User: The target is the immunity protein Imm1 from Eubacteriales, possibly a single domain of it: MLVCANNGNFPANDKDELKTALNAACGEIWLGEGTDSYPCMAILCCEDGASINYFESEGGTAYVSIGDKTRHGTIDVNIDGEVYQLSRGQIVPEEKILEIAEAFMNEMKLPECVEWEKI

The starting design is a nanobody: QVQLQESGGGLVQAGDSLRLSCAASGRRSNIAAFGWFRQAPGKEREFVAASASKTYYADSVKGRFTISRNNAKNTVYLQMNSLKPEDTAVYYCVAIRFAVAGDISDESGYNYWGQGTQVTVSS

Here is the predicted structure of the unmutated complex.
């Protein structure tokens, strides 16, 4: 597993390494077996968690995390100089980010520990 | 930072076909969705088509227009058949890199816009 970010690429082969890599990663954060590999995940961090995108293949099916469905509205985040408007209902809390990332690292498929919406 | 470059516009006769292309380039040019909007003179911009996990079409073009992607080239296409004078417009390629919730036909859901390519259909 490779955590790719604006400030470097951080290898991770177990949960502790993954946590260290995710804590070190800044900006636009990607998880995969290498750069530009599929499947991959993007972690779009905000103050109260993250929205997570899963891309099964290049140009193929993509998914977004479902967090608290009762949350409405959007939050603007700046990721590497670009502003994205995230739905508040997509945001998973910080503790779920590591759980989701670990499941992806171990299985290399859409994690089942969280709900997803196909986009 | 994604740049979108449209091509393939022009002047054609009613009943003709045209194929628009739009290439995405830049750092980490992953695209969750591509789309096309158009704006005729004196009219508001309107949704034409989008390509995400599935394809979406405005009612006015359904059955005549087909959106498709070439992932290796990071390019989206709009095949426009049976063109009518009312299809005359500037066609804008649009994209977003990451999934957001919302209506795929809402222009506010797209972060990246091309400069537009003119399509003119004469009777």
């Amino acid at each position: 597993m490779l955590v790719c970010a604006n400030n470097g690429n951080f290898p991770a082969n177990d949960k502790d390494e993954l946590k260290t890599a995710l804590n070190a990663a800044c900006g636009e954060i990607w998880l995969g077996e290498g750069t530009d590999s599929y499947p991959c995940m993007a972690i779009l961090c905000c103050e109260d968690g993250a929205s997570i995108n899963y891309f099964e293949s290049e140009g193929g099916t993509a998914y977004v995390s479902i967090g608290d469905k009762t949350r409405h509205g959007t939050i603007d985040v700046n990721i590497d100089g670009e502003v994205y408007q995230l739905s508040r209902g997509q945001i998973v809390p910080e503790e779920k980010i590591l759980e989701i990332a670990e499941a992806f690292m171990n299985e290399m498929k859409l994690p089942e520990c969280v709900e997803w919406e196909k986009i | 930072q994604v740049q979108l470059q449209e091509s393939g516009g022009g002047l054609v006769q009613a009943g003709d076909s045209l194929r628009l292309s739009c290439a995405a380039s830049g750092r980490r040019s992953n695209i969750a969705a591509f789309g096309w909007f158009r704006q005729a003179p004196g009219k508001e911009r309107e949704f034409v088509a989008a390509s995400a996990s599935k394809t979406y079409y405005a009612d006015s073009v359904k059955g005549r227009f087909t959106i498709s992607r070439n992932n290796a080239k990071n390019t989206v296409y709009l095949q426009m058949n049976s063109l009518k004078p009312e299809d005359t417009a500037v066609y804008y390629c649009v994209a977003i890199r990451f999934a957001v919730a919302g209506d795929i036909s809402d222009e506010s859901g797209y972060n990246y816009w091309g400069q537009g390519t003119q399509v003119t259909v004469s009777s």

How does it sit on the target?

Model: Mainly through its CDR3 loop. With each chain numbered sequentially, binder Phe98 lies against target Glu28, Trp30, Ala42, Leu44, Asn53 and Tyr84. Beside it, binder Arg97 forms a salt bridge with target Glu28, and binder Ala99 meets target Val64 and Ile119. CDR1 reaches target Trp30 and Asp80, Ser53 in CDR2 hydrogen-bonds to the backbone of target Ile119, and framework Asn71 rests on target Glu58 and Gly59. Every structure and binding effect described here is computed rather than measured.

User: With that design as the reference, what does R27K/R28G do in the first trial?

Model: In CDR1, Arg27 forms a salt bridge with target Asp80, and Arg28 leans on target Trp30. Predicted binding is about the same, so the reference stays. Neither replacement holds a lasting contact, which suggests that these arginine contacts are dispensable.

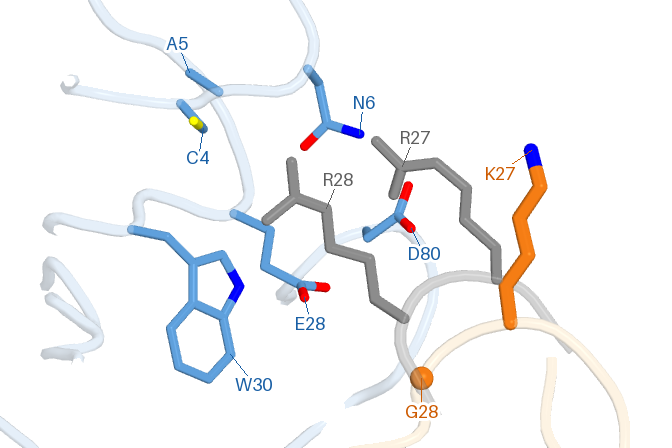
R27K/R28G near target Glu28, Trp30 and Asp80, with old side chains in gray, new ones in orange and target residues in blue. Only one of the repeated predictions is pictured each time, with dashes for its possible hydrogen bonds; the text follows the consensus of the predictions, so the two can differ.

User: What about A99V in CDR3?

Model: Ala99 touches target Val64 and Ile119, and its backbone hydrogen-bonds to target Asn53. The mutation comes out level in the prediction and is not kept. Valine retains those contacts and adds packing against target Asn53 and Ala62, so a little extra bulk seems to fit without helping.

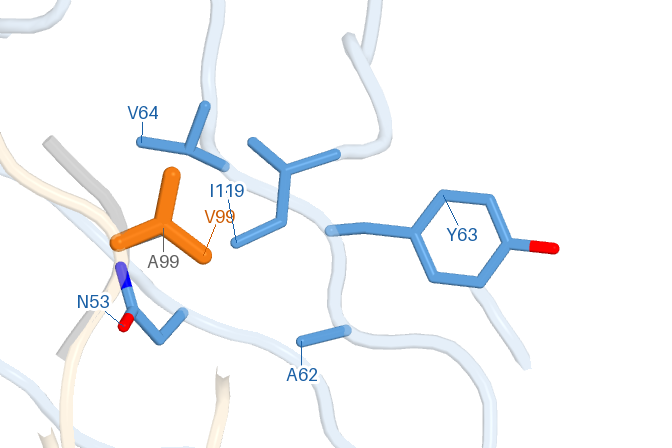
A99V among target Asn53, Ala62, Val64 and Ile119.

User: And A99W?

Model: This replaces the same alanine, next to target Asn53, Val64 and Ile119. The modelled interaction gets far weaker, and alanine stays. The prediction cannot place this variant reliably, so its contacts are unknown, but the indole ring is probably too large for the space.

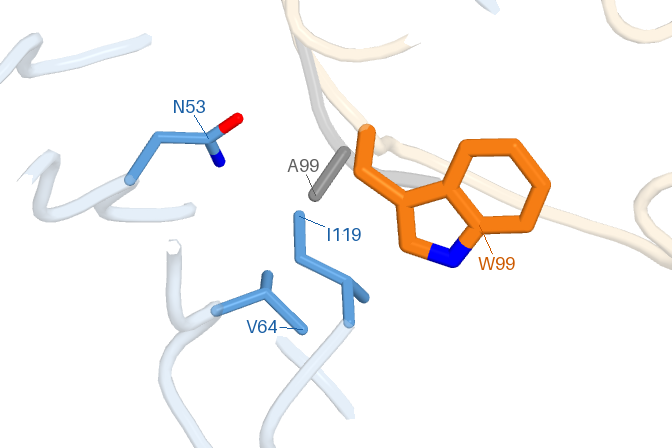
A99W with target Asn53, Val64 and Ile119.

User: How does F98W fare?

Model: Phe98 occupies the largely hydrophobic patch around target Trp30, Ala42, Leu44 and Tyr84. The mutation is predicted to impair binding and is dropped. Tryptophan keeps most contacts and hydrogen-bonds to target Tyr84, but loses target Asn53. The smaller ring apparently matches the site's shape better.

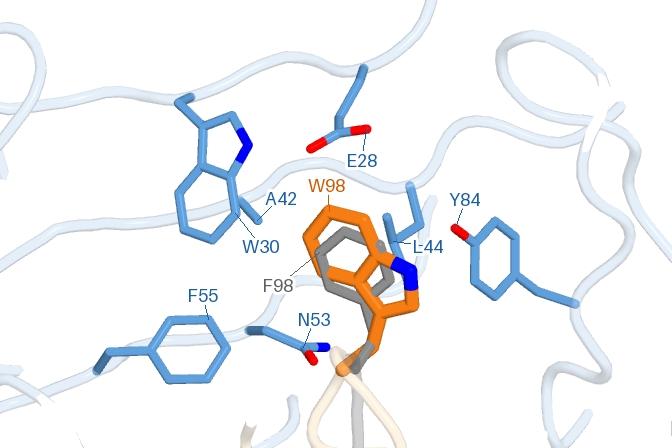
F98W among target Trp30, Ala42, Leu44, Asn53 and Tyr84.

User: What happens with R27N?

Model: This removes the arginine paired with target Asp80. Expected affinity hardly changes, and the reference stands. Asparagine finds no stable partner, binder Arg28 moves from target Trp30 to a salt bridge with target Glu28, and some framework contacts disappear. Again, the bridge from position 27 looks optional.

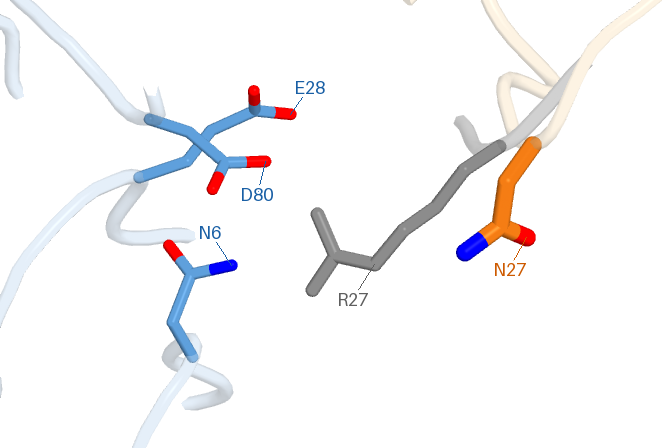
R27N with target Asn6, Glu28 and Asp80.

User: And S53Q/R97K together?

Model: Binder Ser53 touches target Lys118 and bonds to the backbone of target Ile119, while Arg97 pairs with target Glu28. The modelled interaction is about as strong as before, and neither mutation is adopted. Glutamine preserves the backbone-to-backbone bond and lysine preserves the salt bridge, which may be why the pair is tolerated.

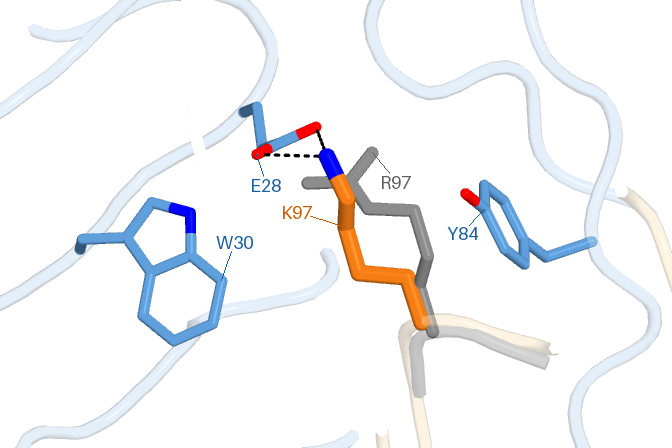
R97K beside target Glu28, Trp30 and Tyr84.

User: What does A32L do in CDR1?

Model: Ala32 only grazes target Phe55 and Ile119. The mutation is predicted to improve binding, and this design becomes the reference. Leucine settles against target Ile119, although binder Arg69 loses touch with target Gly59. The longer hydrophobic side chain plausibly fills a gap that alanine leaves open.

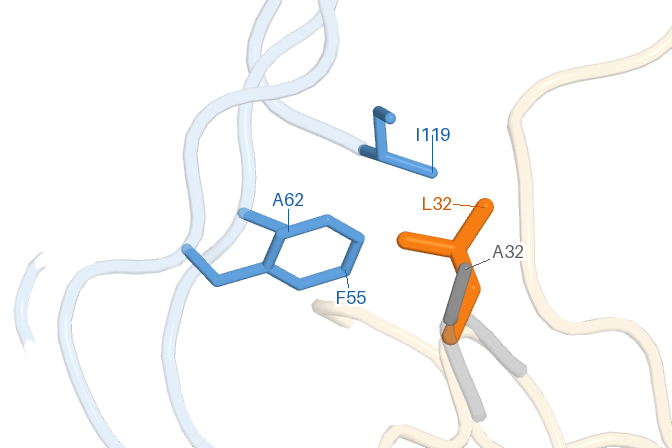
A32L with target Phe55, Ala62 and Ile119.

User: How about A101T in CDR3?

Model: Ala101 rests on target Ser87 and shares a backbone hydrogen bond with target Gln85. Threonine comes out behind in the prediction, so alanine remains. The Ser87 contact survives but the backbone bond is lost, perhaps because a side chain branching so close to the backbone fits poorly here.

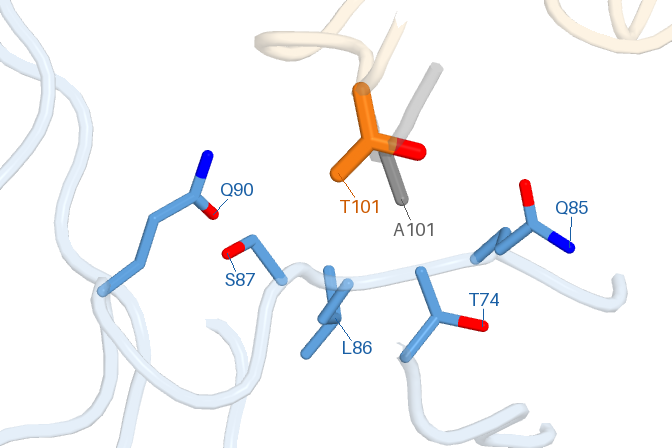
A101T near target Thr74, Gln85 and Ser87.

User: What comes of V100T/G102Y, on either side of that alanine?

Model: Val100 lies against target Tyr84, and Gly102 has no persistent contact. The pair is expected to enhance affinity, and both join the reference. The backbone of Thr100 hydrogen-bonds to target Gln90, Tyr102 packs against and hydrogen-bonds to target Gln85, and binder Phe98 now reaches target Ile79. The broader CDR3 contact may explain the gain, but this trial cannot divide the credit between the mutations.

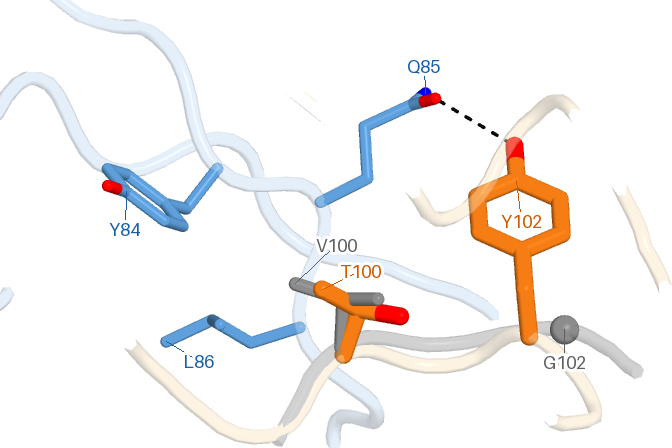
V100T/G102Y alongside target Tyr84, Gln85 and Leu86.

User: What if L32A is made on this reference?

Model: Leu32 here contacts target Phe55 and Ile119. With alanine, the modelled interaction gets weaker, so leucine stays. Alanine just brushes Ile119, and binder Asn71 and Phe98 lose target Glu58 and Ile79, respectively. New contacts from binder Asn30 to target Tyr38 and Phe55 apparently do not compensate, which supports the value of hydrophobic bulk at position 32.

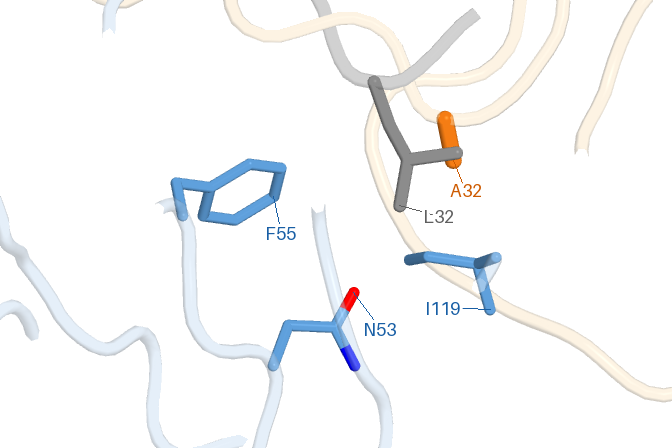
L32A with target Asn53, Phe55 and Ile119.

User: And Y102H?

Model: Tyr102 lies along target Gln85 and hydrogen-bonds to it. Predicted binding is essentially unchanged, and tyrosine is retained. Histidine makes the same kinds of contact, so either polar aromatic ring seems to serve.

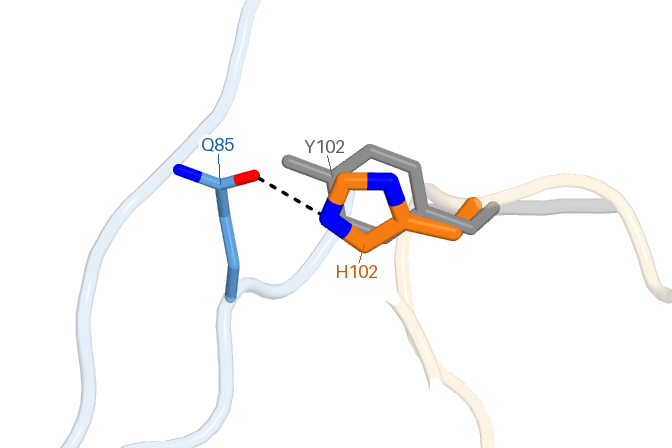
Y102H beside target Gln85.

User: What does I96T do in CDR3?

Model: Ile96 makes only glancing contact with target Tyr84. The mutation comes out ahead in the prediction and enters the reference. Threonine touches Tyr84 just as lightly, while binder Leu32 gains contact with target Ala62. The local contacts do not explain the result, though a shift in how the loops sit is possible.

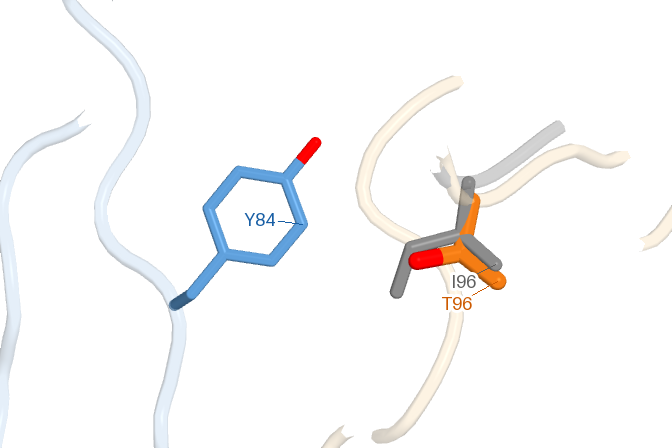
I96T near target Tyr84.

User: How does R28N fare?

Model: In the current reference, binder Arg28 lies against target Glu28 and forms a salt bridge with it. Expected affinity stays about the same, and the mutation is not carried forward. Asparagine hydrogen-bonds to target Asp80 instead, suggesting that this part of CDR1 can trade one polar contact for another.

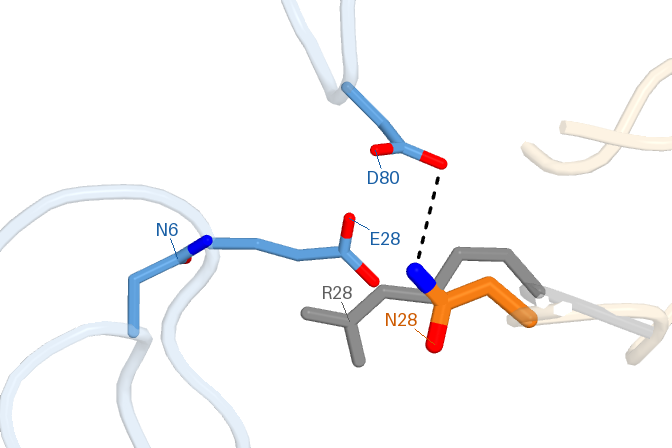
R28N with target Asn6, Glu28 and Asp80.

User: What about R97E?

Model: Arg97 also forms a salt bridge with target Glu28. The mutation is expected to reduce affinity sharply and is rejected. Glutamate hydrogen-bonds to target Tyr84, but the bridge is gone, and CDR1 loses packing against target Glu28 and Trp30 even as CDR3 gains other contacts. Repulsion from Glu28 is a likely cause, consistent with lysine being tolerated in S53Q/R97K.

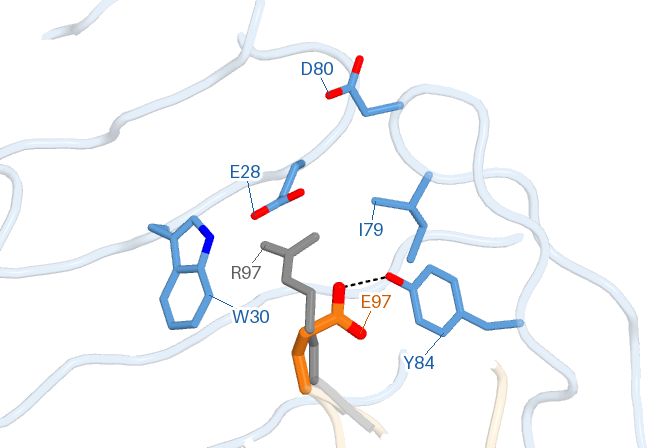
R97E among target Glu28, Trp30, Asp80 and Tyr84.

User: And A52D/A101V?

Model: Ala52 in CDR2 skims target Ile119, while Ala101 contacts target Gln85 and Ser87. Together the mutations are predicted to impair binding severely, so both alanines stay. Aspartate scarcely reaches target Gly59. Valine keeps the backbone bond and adds packing against target Thr74, Gln85 and Leu86, yet binder Arg28 loses its salt bridge, and binder Leu32 and Ser53 lose contacts with target Ala62. An unpaired charge, crowding by valine or both could be responsible.

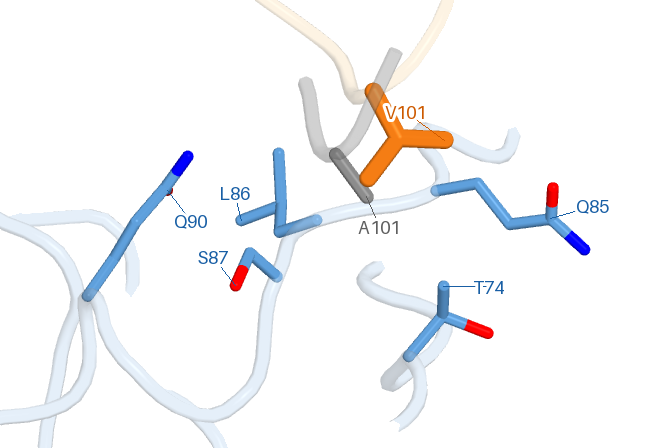
A101V with target Thr74, Gln85, Leu86 and Ser87.

User: What happens with A99L?

Model: Ala99 still meets target Val64 and Ile119 and bonds to target Asn53. Leucine comes out behind in the prediction, leaving the reference unchanged. It keeps that bond and adds packing against target Asn53 and Ala62, but contacts shift elsewhere, with binder Gln1 losing its bond to the backbone of target Asp80 and binder Asn30 leaving target Trp30. Taken with valine and tryptophan, this suggests limited room, where larger side chains displace the binder.

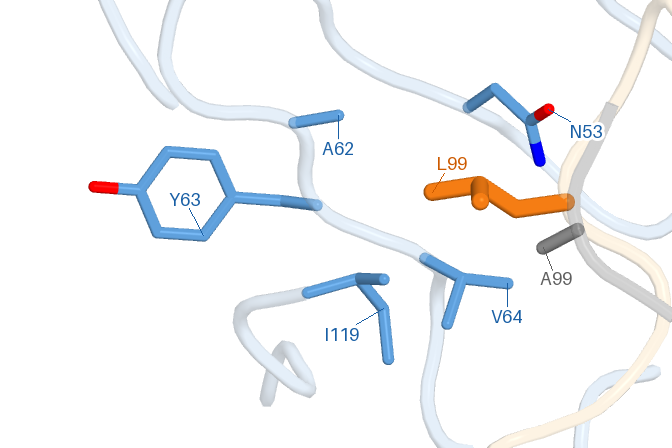
A99L among target Asn53, Ala62, Val64 and Ile119.

User: Which design is best overall?

Model: The one carrying A32L/I96T/V100T/G102Y, which comes out far ahead of the start in the prediction and has a confidently modelled interface. Its sequence is: QVQLQESGGGLVQAGDSLRLSCAASGRRSNILAFGWFRQAPGKEREFVAASASKTYYADSVKGRFTISRNNAKNTVYLQMNSLKPEDTAVYYCVATRFATAYDISDESGYNYWGQGTQVTVSS

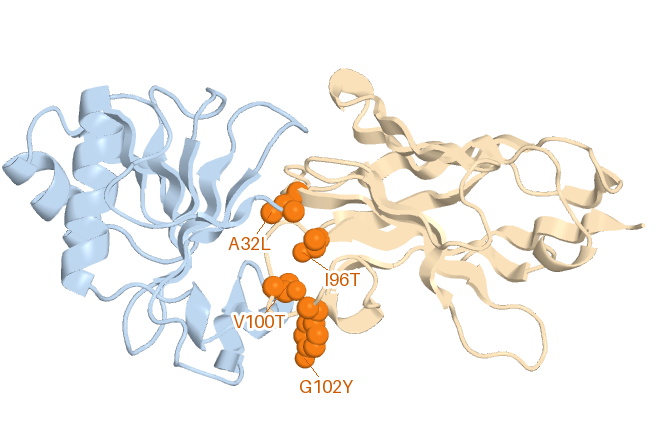
The whole final complex, with the target in pale blue, the binder in pale orange and side chains that differ from the start as orange spheres.

User: So what does this target want from a binder?

Model: The predictions favor a closely fitted CDR3: a positive charge at binder position 97 facing target Glu28, phenylalanine at 98 on the hydrophobic patch, and small side chains at 99 and 101, where the binder's backbone hydrogen-bonds to the target. They also favor leucine at 32 against target Phe55 and Ile119, threonine at 96 for less clear reasons, and threonine at 100 together with tyrosine or histidine at 102 beside target Gln85. Binder positions 27 and 28 tolerate the replacements tried.

They disfavor a negative charge at 97, tryptophan at 98, leucine or tryptophan at 99, threonine at 101, and aspartate at 52 combined with valine at 101. At the center of this interface, they favor matching shape and charge over simply adding contacts with larger side chains.